# A minibinder against a CXXX repeat peptide modification system protein

The target, a CXXX repeat peptide modification system protein from Bacillales: MSEHSKSIEIYGQCVDDFEVSPFESVDMLHRRSTLEKAIQELNYEERMKLLSYDMQLIKNAKNMAKHIGEIYDFSLSEEPLSQWWWHLDKVANGNISFHLSPELESDVAI

The starting minibinder, 77 residues long: NIHIYYFLIKVTDLKSGDYTFSYESSRGRIVSYNFEVDLSDPDRTFTFKQVVDNLDIEADISDDDDFIDVIIMEEEN

In silico complex, binder last:
Amino acid sequence: MSEHSKSIEIYGQCVDDFEVSPFESVDMLHRRSTLEKAIQELNYEERMKLLSYDMQLIKNAKNMAKHIGEIYDFSLSEEPLSQWWWHLDKVANGNISFHLSPELESDVAI
Amino acid sequence: NIHIYYFLIKVTDLKSGDYTFSYESSRGRIVSYNFEVDLSDPDRTFTFKQVVDNLDIEADISDDDDFIDVIIMEEEN
């Protein structure tokens, strides 16, 4: 169990919470960035939880981008597009799409 | 448009060897990636290249975890 389990759960509480101020929701985006820097330290269970909360944020992207957009201009984000949480407007508009569950095939015959 | 593909592969179900994973791209083509699993060195980072798009991706295995986390970003042309 890594030291990041609590941070992941706090993130999970934030992804569907619209009762907090937009500034607190921006703090969630900063938390996700910190979790990304630590991604290689997560165990499998923690990574699955983070993925689950990420999917929830993506599902809520339209509402969350509107909520955060009251005090933050996503069009001015200079973060890489791979850090999609800093581009929630593009997730909400479908300019960034997510796909899971690729096929895996062993090819040991060379 | 941007398409992000997630692979989360539990390595404990794999033997050391060469592997291919595949997905259907946004343009309908099958994209295949080759990677190597080498369980003889648990500190070793797994690295592979996207065959079609020439993108470099990095997958890591930590001592505490038995999985590969692969993220591929595809820009639609």

The site combined an exposed target strand, Ile96 to Ser101, with a helical face bearing Gln40, Tyr44, Arg47 and Met48. The binder's first strand paired with the target strand, its second followed the loop beyond, and its fifth and sixth approached the helices. All structures and binding effects described here were computed, not measured. Each round ranked a variant against the best design so far, from which it was made.

## The target loop and helical face

Round 1 tested F21H in the binder's second strand, where Phe21 rested against target Leu104. With F21H, the predicted association seemed to improve, and the substitution was carried forward. His21 only grazed target Glu103 and Ser106, but binder Tyr6 gained a hydrogen bond to target Trp84, and binder Tyr19 met target Val108. Other loop contacts disappeared, so the benefit may have come from a broader resettling.

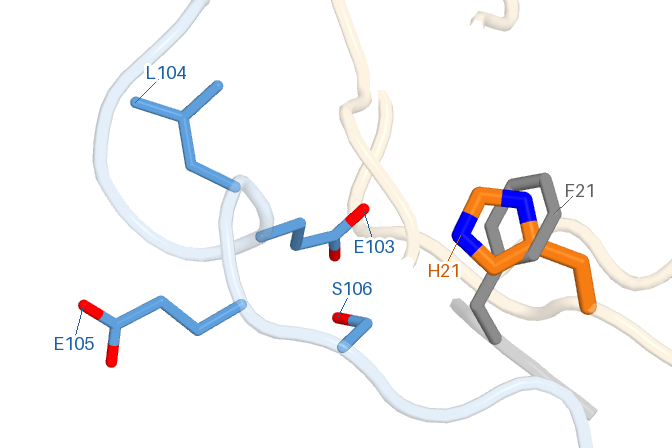
F21H beside target Glu103 to Ser106, with the old side chain gray, the new one orange and target residues blue. Throughout, dashed lines are the polar contacts of just the one model drawn; a bond that most other predictions lack is treated as absent in the text.

Round 2 placed S62T in the fifth strand, where Ser62 brushed target Gln40 and Leu42. When it was introduced, modelled binding was weakened, so serine stayed. Thr62 added only a faint touch on target Ile39, while binder Lys10 and Asp63 lost their packing against target Tyr44 and Gln40, respectively, which may explain the cost.

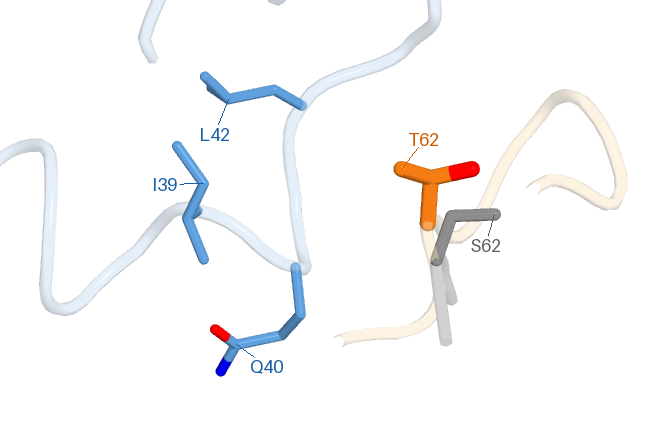
S62T near target Ile39, Gln40 and Leu42.

Round 3 made F67L in the sixth strand, where Phe67 lay against target Asn43, Tyr44 and Arg47. For this variant, predicted affinity declined sharply. Leu67 retained only Tyr44, and binder Lys10 lost its contact with that residue. Leucine probably could not cover the surface spanned by the flat ring.

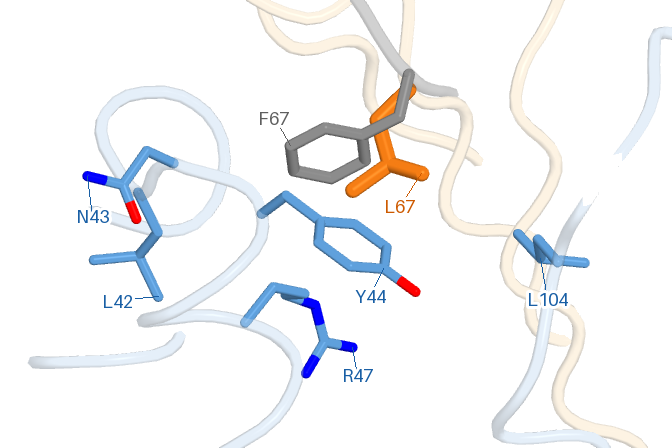
F67L with target Asn43, Tyr44 and Arg47.

Round 4 tried I61Y at a fifth-strand residue that skimmed target Gln40. The variant was classed as strongly affinity-lowering in the prediction. No reliable bound arrangement emerged, leaving no contacts to explain the result.

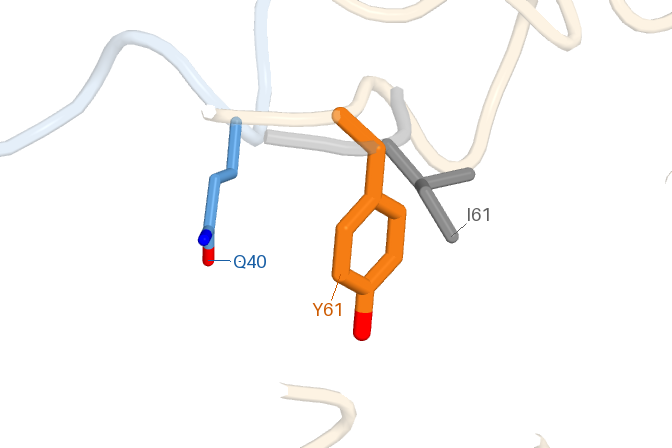
I61Y near target Gln40.

## The paired strand and its flanks

Round 5 introduced I4Y in the first strand. Ile4 nestled among target Trp84, Ile96 and Phe98 while its backbone paired with target Ser97 and His99. After I4Y, the binder was expected to bind far more loosely. It could not be placed with confidence, perhaps because the hydrophobic pocket had no room for a large ring with a polar tip.

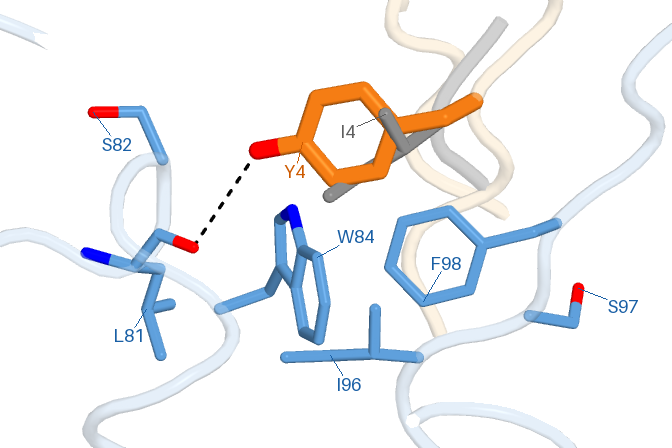
I4Y with target Trp84, Ile96 and Phe98.

Round 6 combined S62V+I71R. Binder Ser62 lightly touched target Gln40 and Leu42, as sixth-strand Ile71 did target Glu36. According to the prediction, the pair made the binder no better or worse at holding the target, and it was not kept. Val62 packed against target Asn43 and Arg47, while Arg71 formed a salt bridge with target Glu36 but approached the like charge of target Arg32. Gains and penalties may have cancelled.

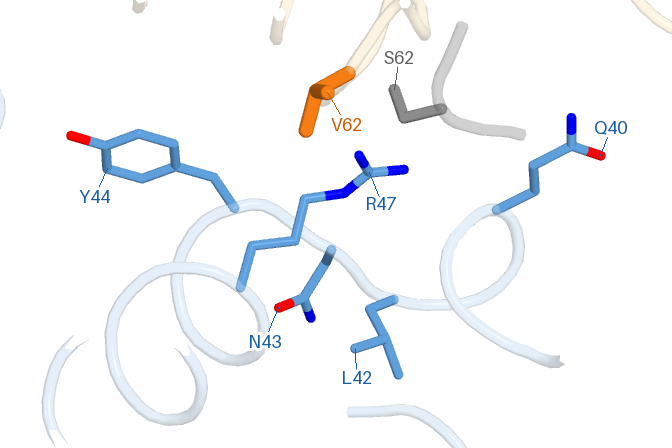
S62V with target Gln40, Asn43 and Arg47.

Round 7 tested F7D in the first strand, where Phe7 by then only grazed target Leu104. With F7D, the computed association seemed to deteriorate severely. The model settled on no dependable complex. Aspartate is a poor strand former and may have disturbed the binder's pairing edge.

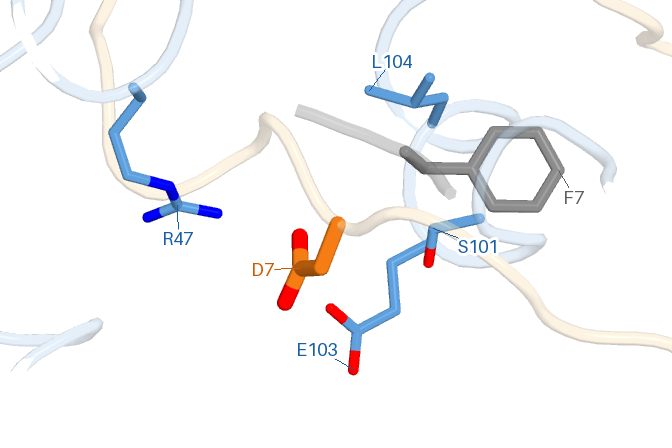
F7D with target Arg47, Ser101, Glu103 and Leu104.

Round 8 made F35Y in the third strand, where Phe35 had a marginal contact with target Val108. When the hydroxyl was added, predicted binding was weakened. Tyr35 made no persistent contact with the target, and so small a change at the interface left the cause unclear.

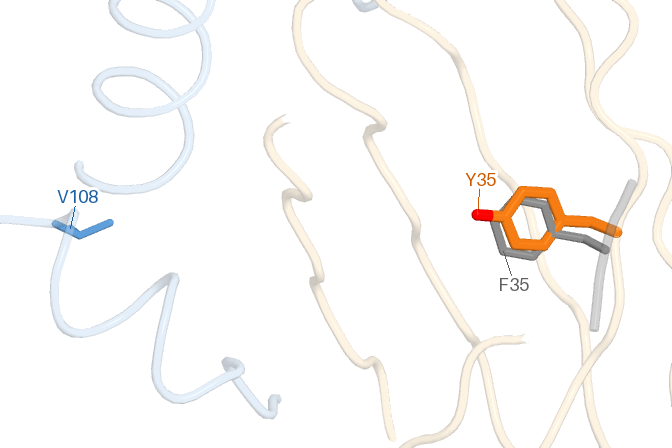
F35Y near target Val108.

## Around target Tyr44 and Gln40

Round 9 tried L8M in the first strand, where Leu8 sat against target Tyr44, Arg47 and Met48. For the L8M variant, computed affinity declined. Met8 kept the latter two partners but lost Tyr44, suggesting that branched leucine fitted this surface better than a flexible, unbranched chain.

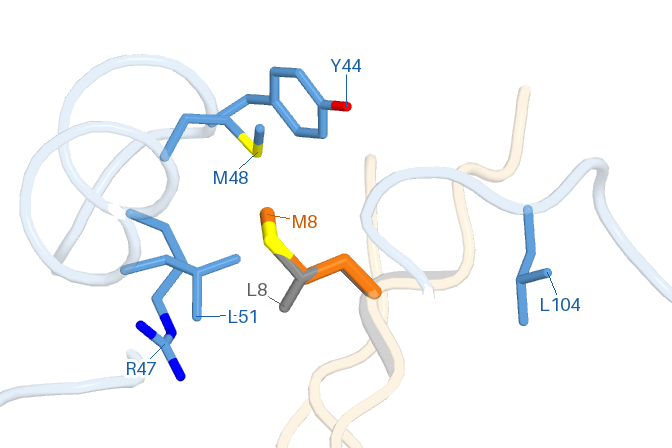
L8M with target Tyr44, Arg47 and Met48.

Round 10 introduced D63V in the fifth strand, where Asp63 leaned on target Gln40 and shared a backbone hydrogen bond with it. The prediction marked D63V as strongly affinity-enhancing, and it joined F21H in the best design so far. Val63 had no lasting target contact, although binder Tyr6 now reached target Met55. The effect was probably indirect: valine suits strands, and it removed a charge from a run of binder aspartates.

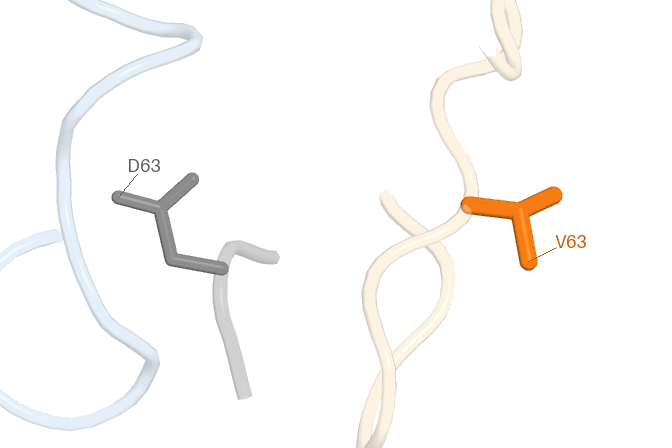
D63V, with the old binder laid onto the new pose and no target residue close enough to be drawn.

## The sixth strand and its neighbors

Round 11 tested M73V in the sixth strand, where Met73 contacted target Ser82. After M73V, the binder was predicted to bind more loosely. Val73 touched both Leu81 and Ser82 of the target, but binder Asn1 and His3 lost hydrogen bonds to target Asn95 and Ser97, and binder Tyr6 left target Met55. These losses may have outweighed the local gain.

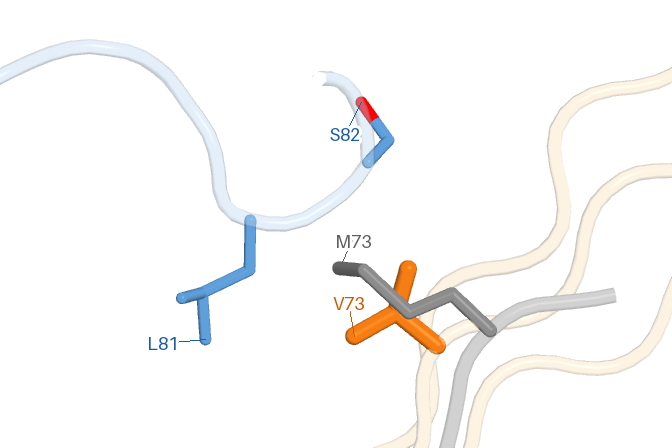
M73V beside target Leu81 and Ser82.

Round 12 repeated F67L with Val63 in place and Phe67 still against target Asn43, Tyr44 and Arg47. According to the prediction, it made the binder much worse at holding the target. Leucine again kept only Tyr44, strengthening the inference that the ring's breadth mattered.

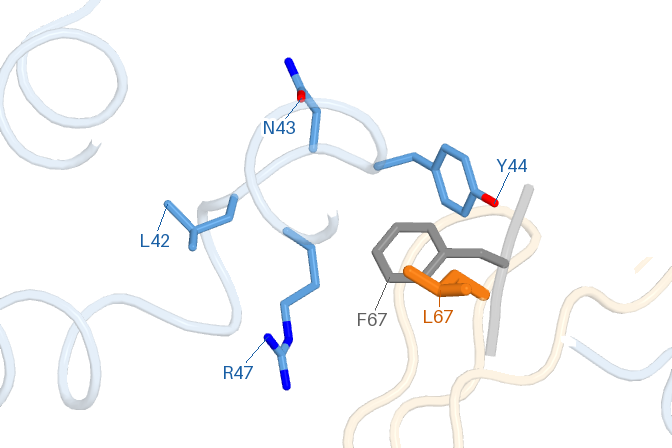
F67L with target Leu42, Asn43, Tyr44 and Arg47.

Round 13 combined K10F+M73R, replacing first-strand Lys10, which lay on target Tyr44, and Met73, which met target Ser82. With this pair, the modelled association seemed to deteriorate greatly. Both new side chains kept the old partners, while binder His3 lost its hydrogen bond to target Ser97. The contacts neither explained so large a drop nor singled out either substitution.

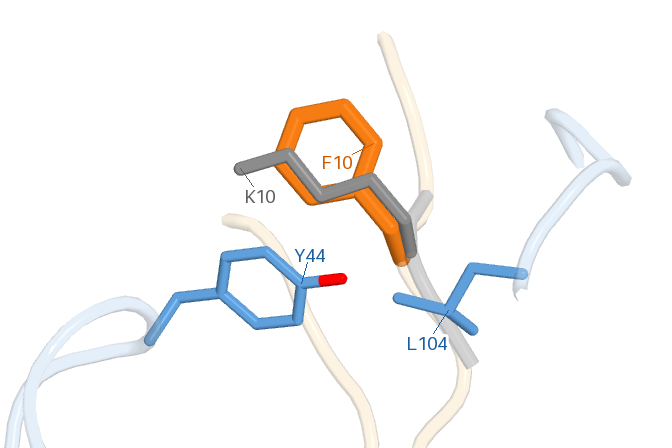
K10F near target Tyr44 and Leu104.

## The binder's amino-terminal edge

Round 14 made I4W+D69W. Ile4 occupied the pocket of target Trp84, Ile96 and Phe98, and sixth-strand Asp69 formed a salt bridge with target Arg47. When both tryptophans were introduced, predicted binding was greatly weakened. Trp4 preserved the backbone pairing and touched target Ser82 and Phe98, but lost Trp84 and Ile96. Trp69 lay against Arg47 with no charge to offer, and binder Tyr6 lost target Met55 and Trp84. Crowding, the missing salt bridge or both could have been responsible.

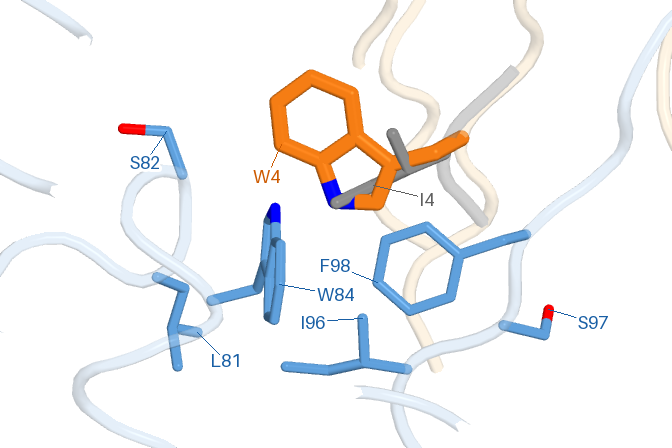
I4W with target Ser82, Trp84, Ile96 and Phe98.

Round 15 tried N1S+Y5M. Terminal Asn1 hydrogen-bonded to target Asn95, and first-strand Tyr5 rested on target His99. For this variant, expected affinity declined steeply. Its position on the target was uncertain. Losing the ring against His99 was a plausible cause, though this round could not separate the two substitutions.

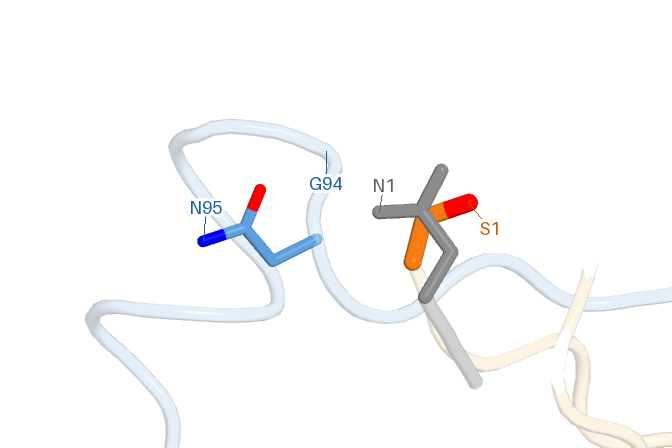
N1S beside target Gly94 and Asn95.

Round 16 introduced I2M+I4N in the paired strand. Ile2 contacted target Leu81 and Ile96, next to binder Ile4 in its pocket. The variant was predicted to be strongly affinity-lowering. No trustworthy pose resulted. Polar asparagine probably suited the hydrophobic pocket poorly, but Met2 may also have contributed.

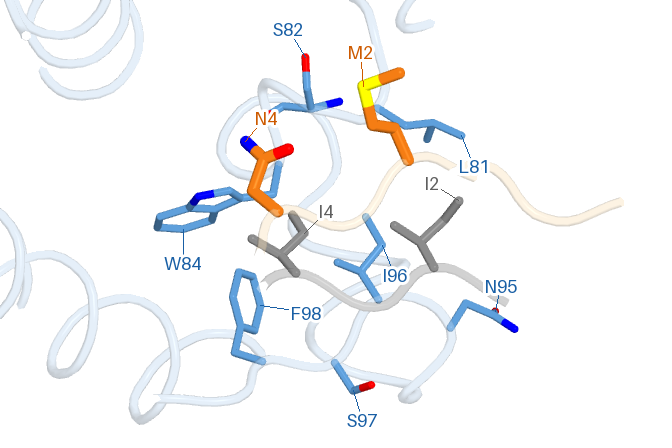
I2M+I4N laid onto the earlier design's pose, with target Leu81, Trp84, Ile96 and Phe98.

## From target Gln40 across to Leu81

Round 17 combined S62T+D64G. Binder Ser62 skimmed target Gln40, and Asp64, in the loop after the fifth strand, brushed target Leu42. After S62T+D64G, the binder was predicted to bind tighter, and both substitutions were carried forward. Thr62 settled against target Ile39 and Gln40, with Gly64 just reaching the latter. The backbones of binder Pro42 and Arg44 gained hydrogen bonds to Gln40, and binder Leu8 regained target Tyr44. Since S62T alone had ranked worse in round 2, its effect probably depended on its neighbors: flexible, uncharged Gly64 or the earlier Val63 may have let threonine fit. The gain could also have come from glycine itself.

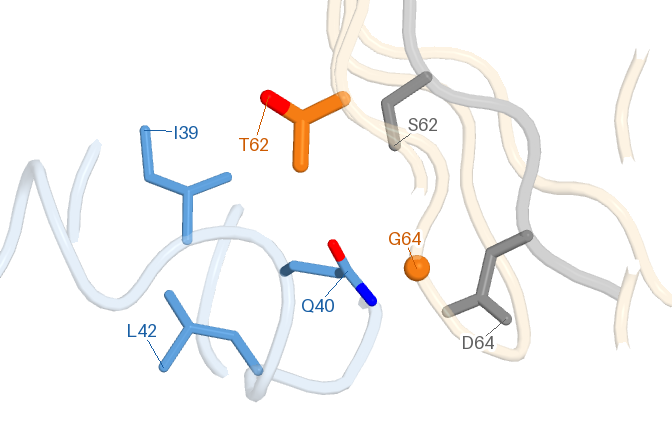
S62T+D64G near target Ile39, Gln40 and Leu42.

Round 18 tested Y6L+M73V. First-strand Tyr6 lay among target Leu51, Met55, Phe98 and Leu100 and hydrogen-bonded to target Trp84, while binder Met73 now met target Leu81 and Ser82. According to the prediction, the pair left the binder about as good at holding the target, and it was not kept. Leu6 preserved the backbone bonds to target His99 and Ser101 but lost the ring's contacts. Val73 kept both partners, and binder Ile71 reached target Ser82. The contacts did not readily explain this tolerance, though backbone pairing may have mattered more than the ring at position 6.

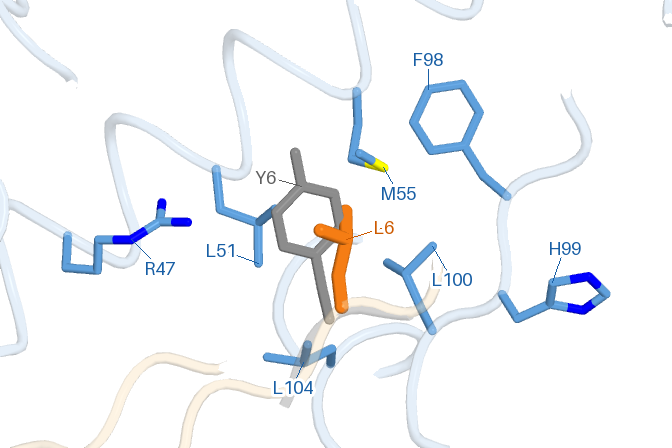
Y6L with target Leu51, Met55, Phe98, His99 and Leu100.

Round 19 made N1S+E75S near the two ends of the binder, where Asn1 by then only grazed target Asn95 and sixth-strand Glu75 lightly touched target Leu81. With N1S+E75S, the predicted association seemed to hold, and the best design so far was unchanged. Ser1 kept the faint contact, while Ser75 had no lasting partner on the target. Both positions appeared peripheral, which made Y5M the likelier cause of the drop in round 15.

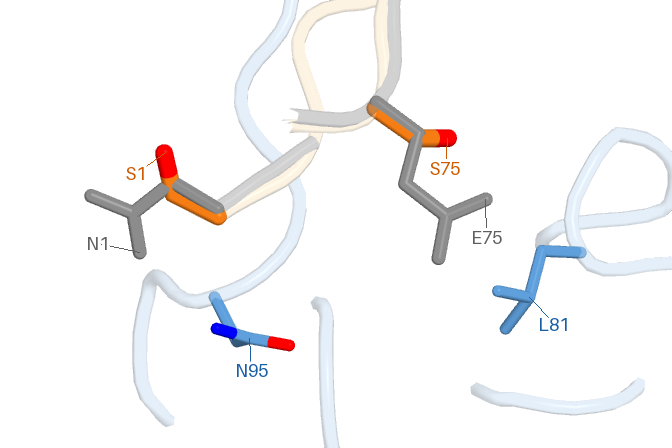
N1S+E75S near target Leu81 and Asn95.

## The interface as a whole

The best design overall carried F21H+S62T+D63V+D64G and ranked far above the start in predicted binding, with a confidently modelled interface.

Its sequence: NIHIYYFLIKVTDLKSGDYTHSYESSRGRIVSYNFEVDLSDPDRTFTFKQVVDNLDIEADITVGDDFIDVIIMEEEN

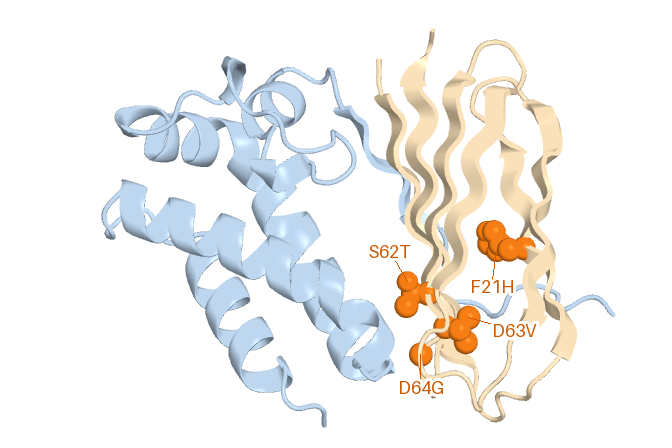
The whole final complex, with the target pale blue, the binder pale orange and the side chains that differ from the start as orange spheres.

The predictions favored a binder whose first strand paired with the target's exposed strand and placed isoleucine at position 4, in the pocket of target Trp84, Ile96 and Phe98. On the helical face they favored branched Leu8 and the broad ring of Phe67 against target Tyr44 and Arg47. Binder Asp69 offered a complementary charge to Arg47 and Tyr5 a ring to target His99, though neither contribution was isolated. At the margins, the preferred binder had His21, Phe35 and Met73, and an uncharged Thr62, Val63 and Gly64 stretch near target Gln40.

The predictions disfavored variants with a bulky aromatic or polar residue at binder position 4, aspartate at 7, tyrosine at 61 or leucine at 67, as well as K10F+M73R. They were more forgiving near the chain ends, and at position 6 when leucine came with Val73 and the backbone pairing survived.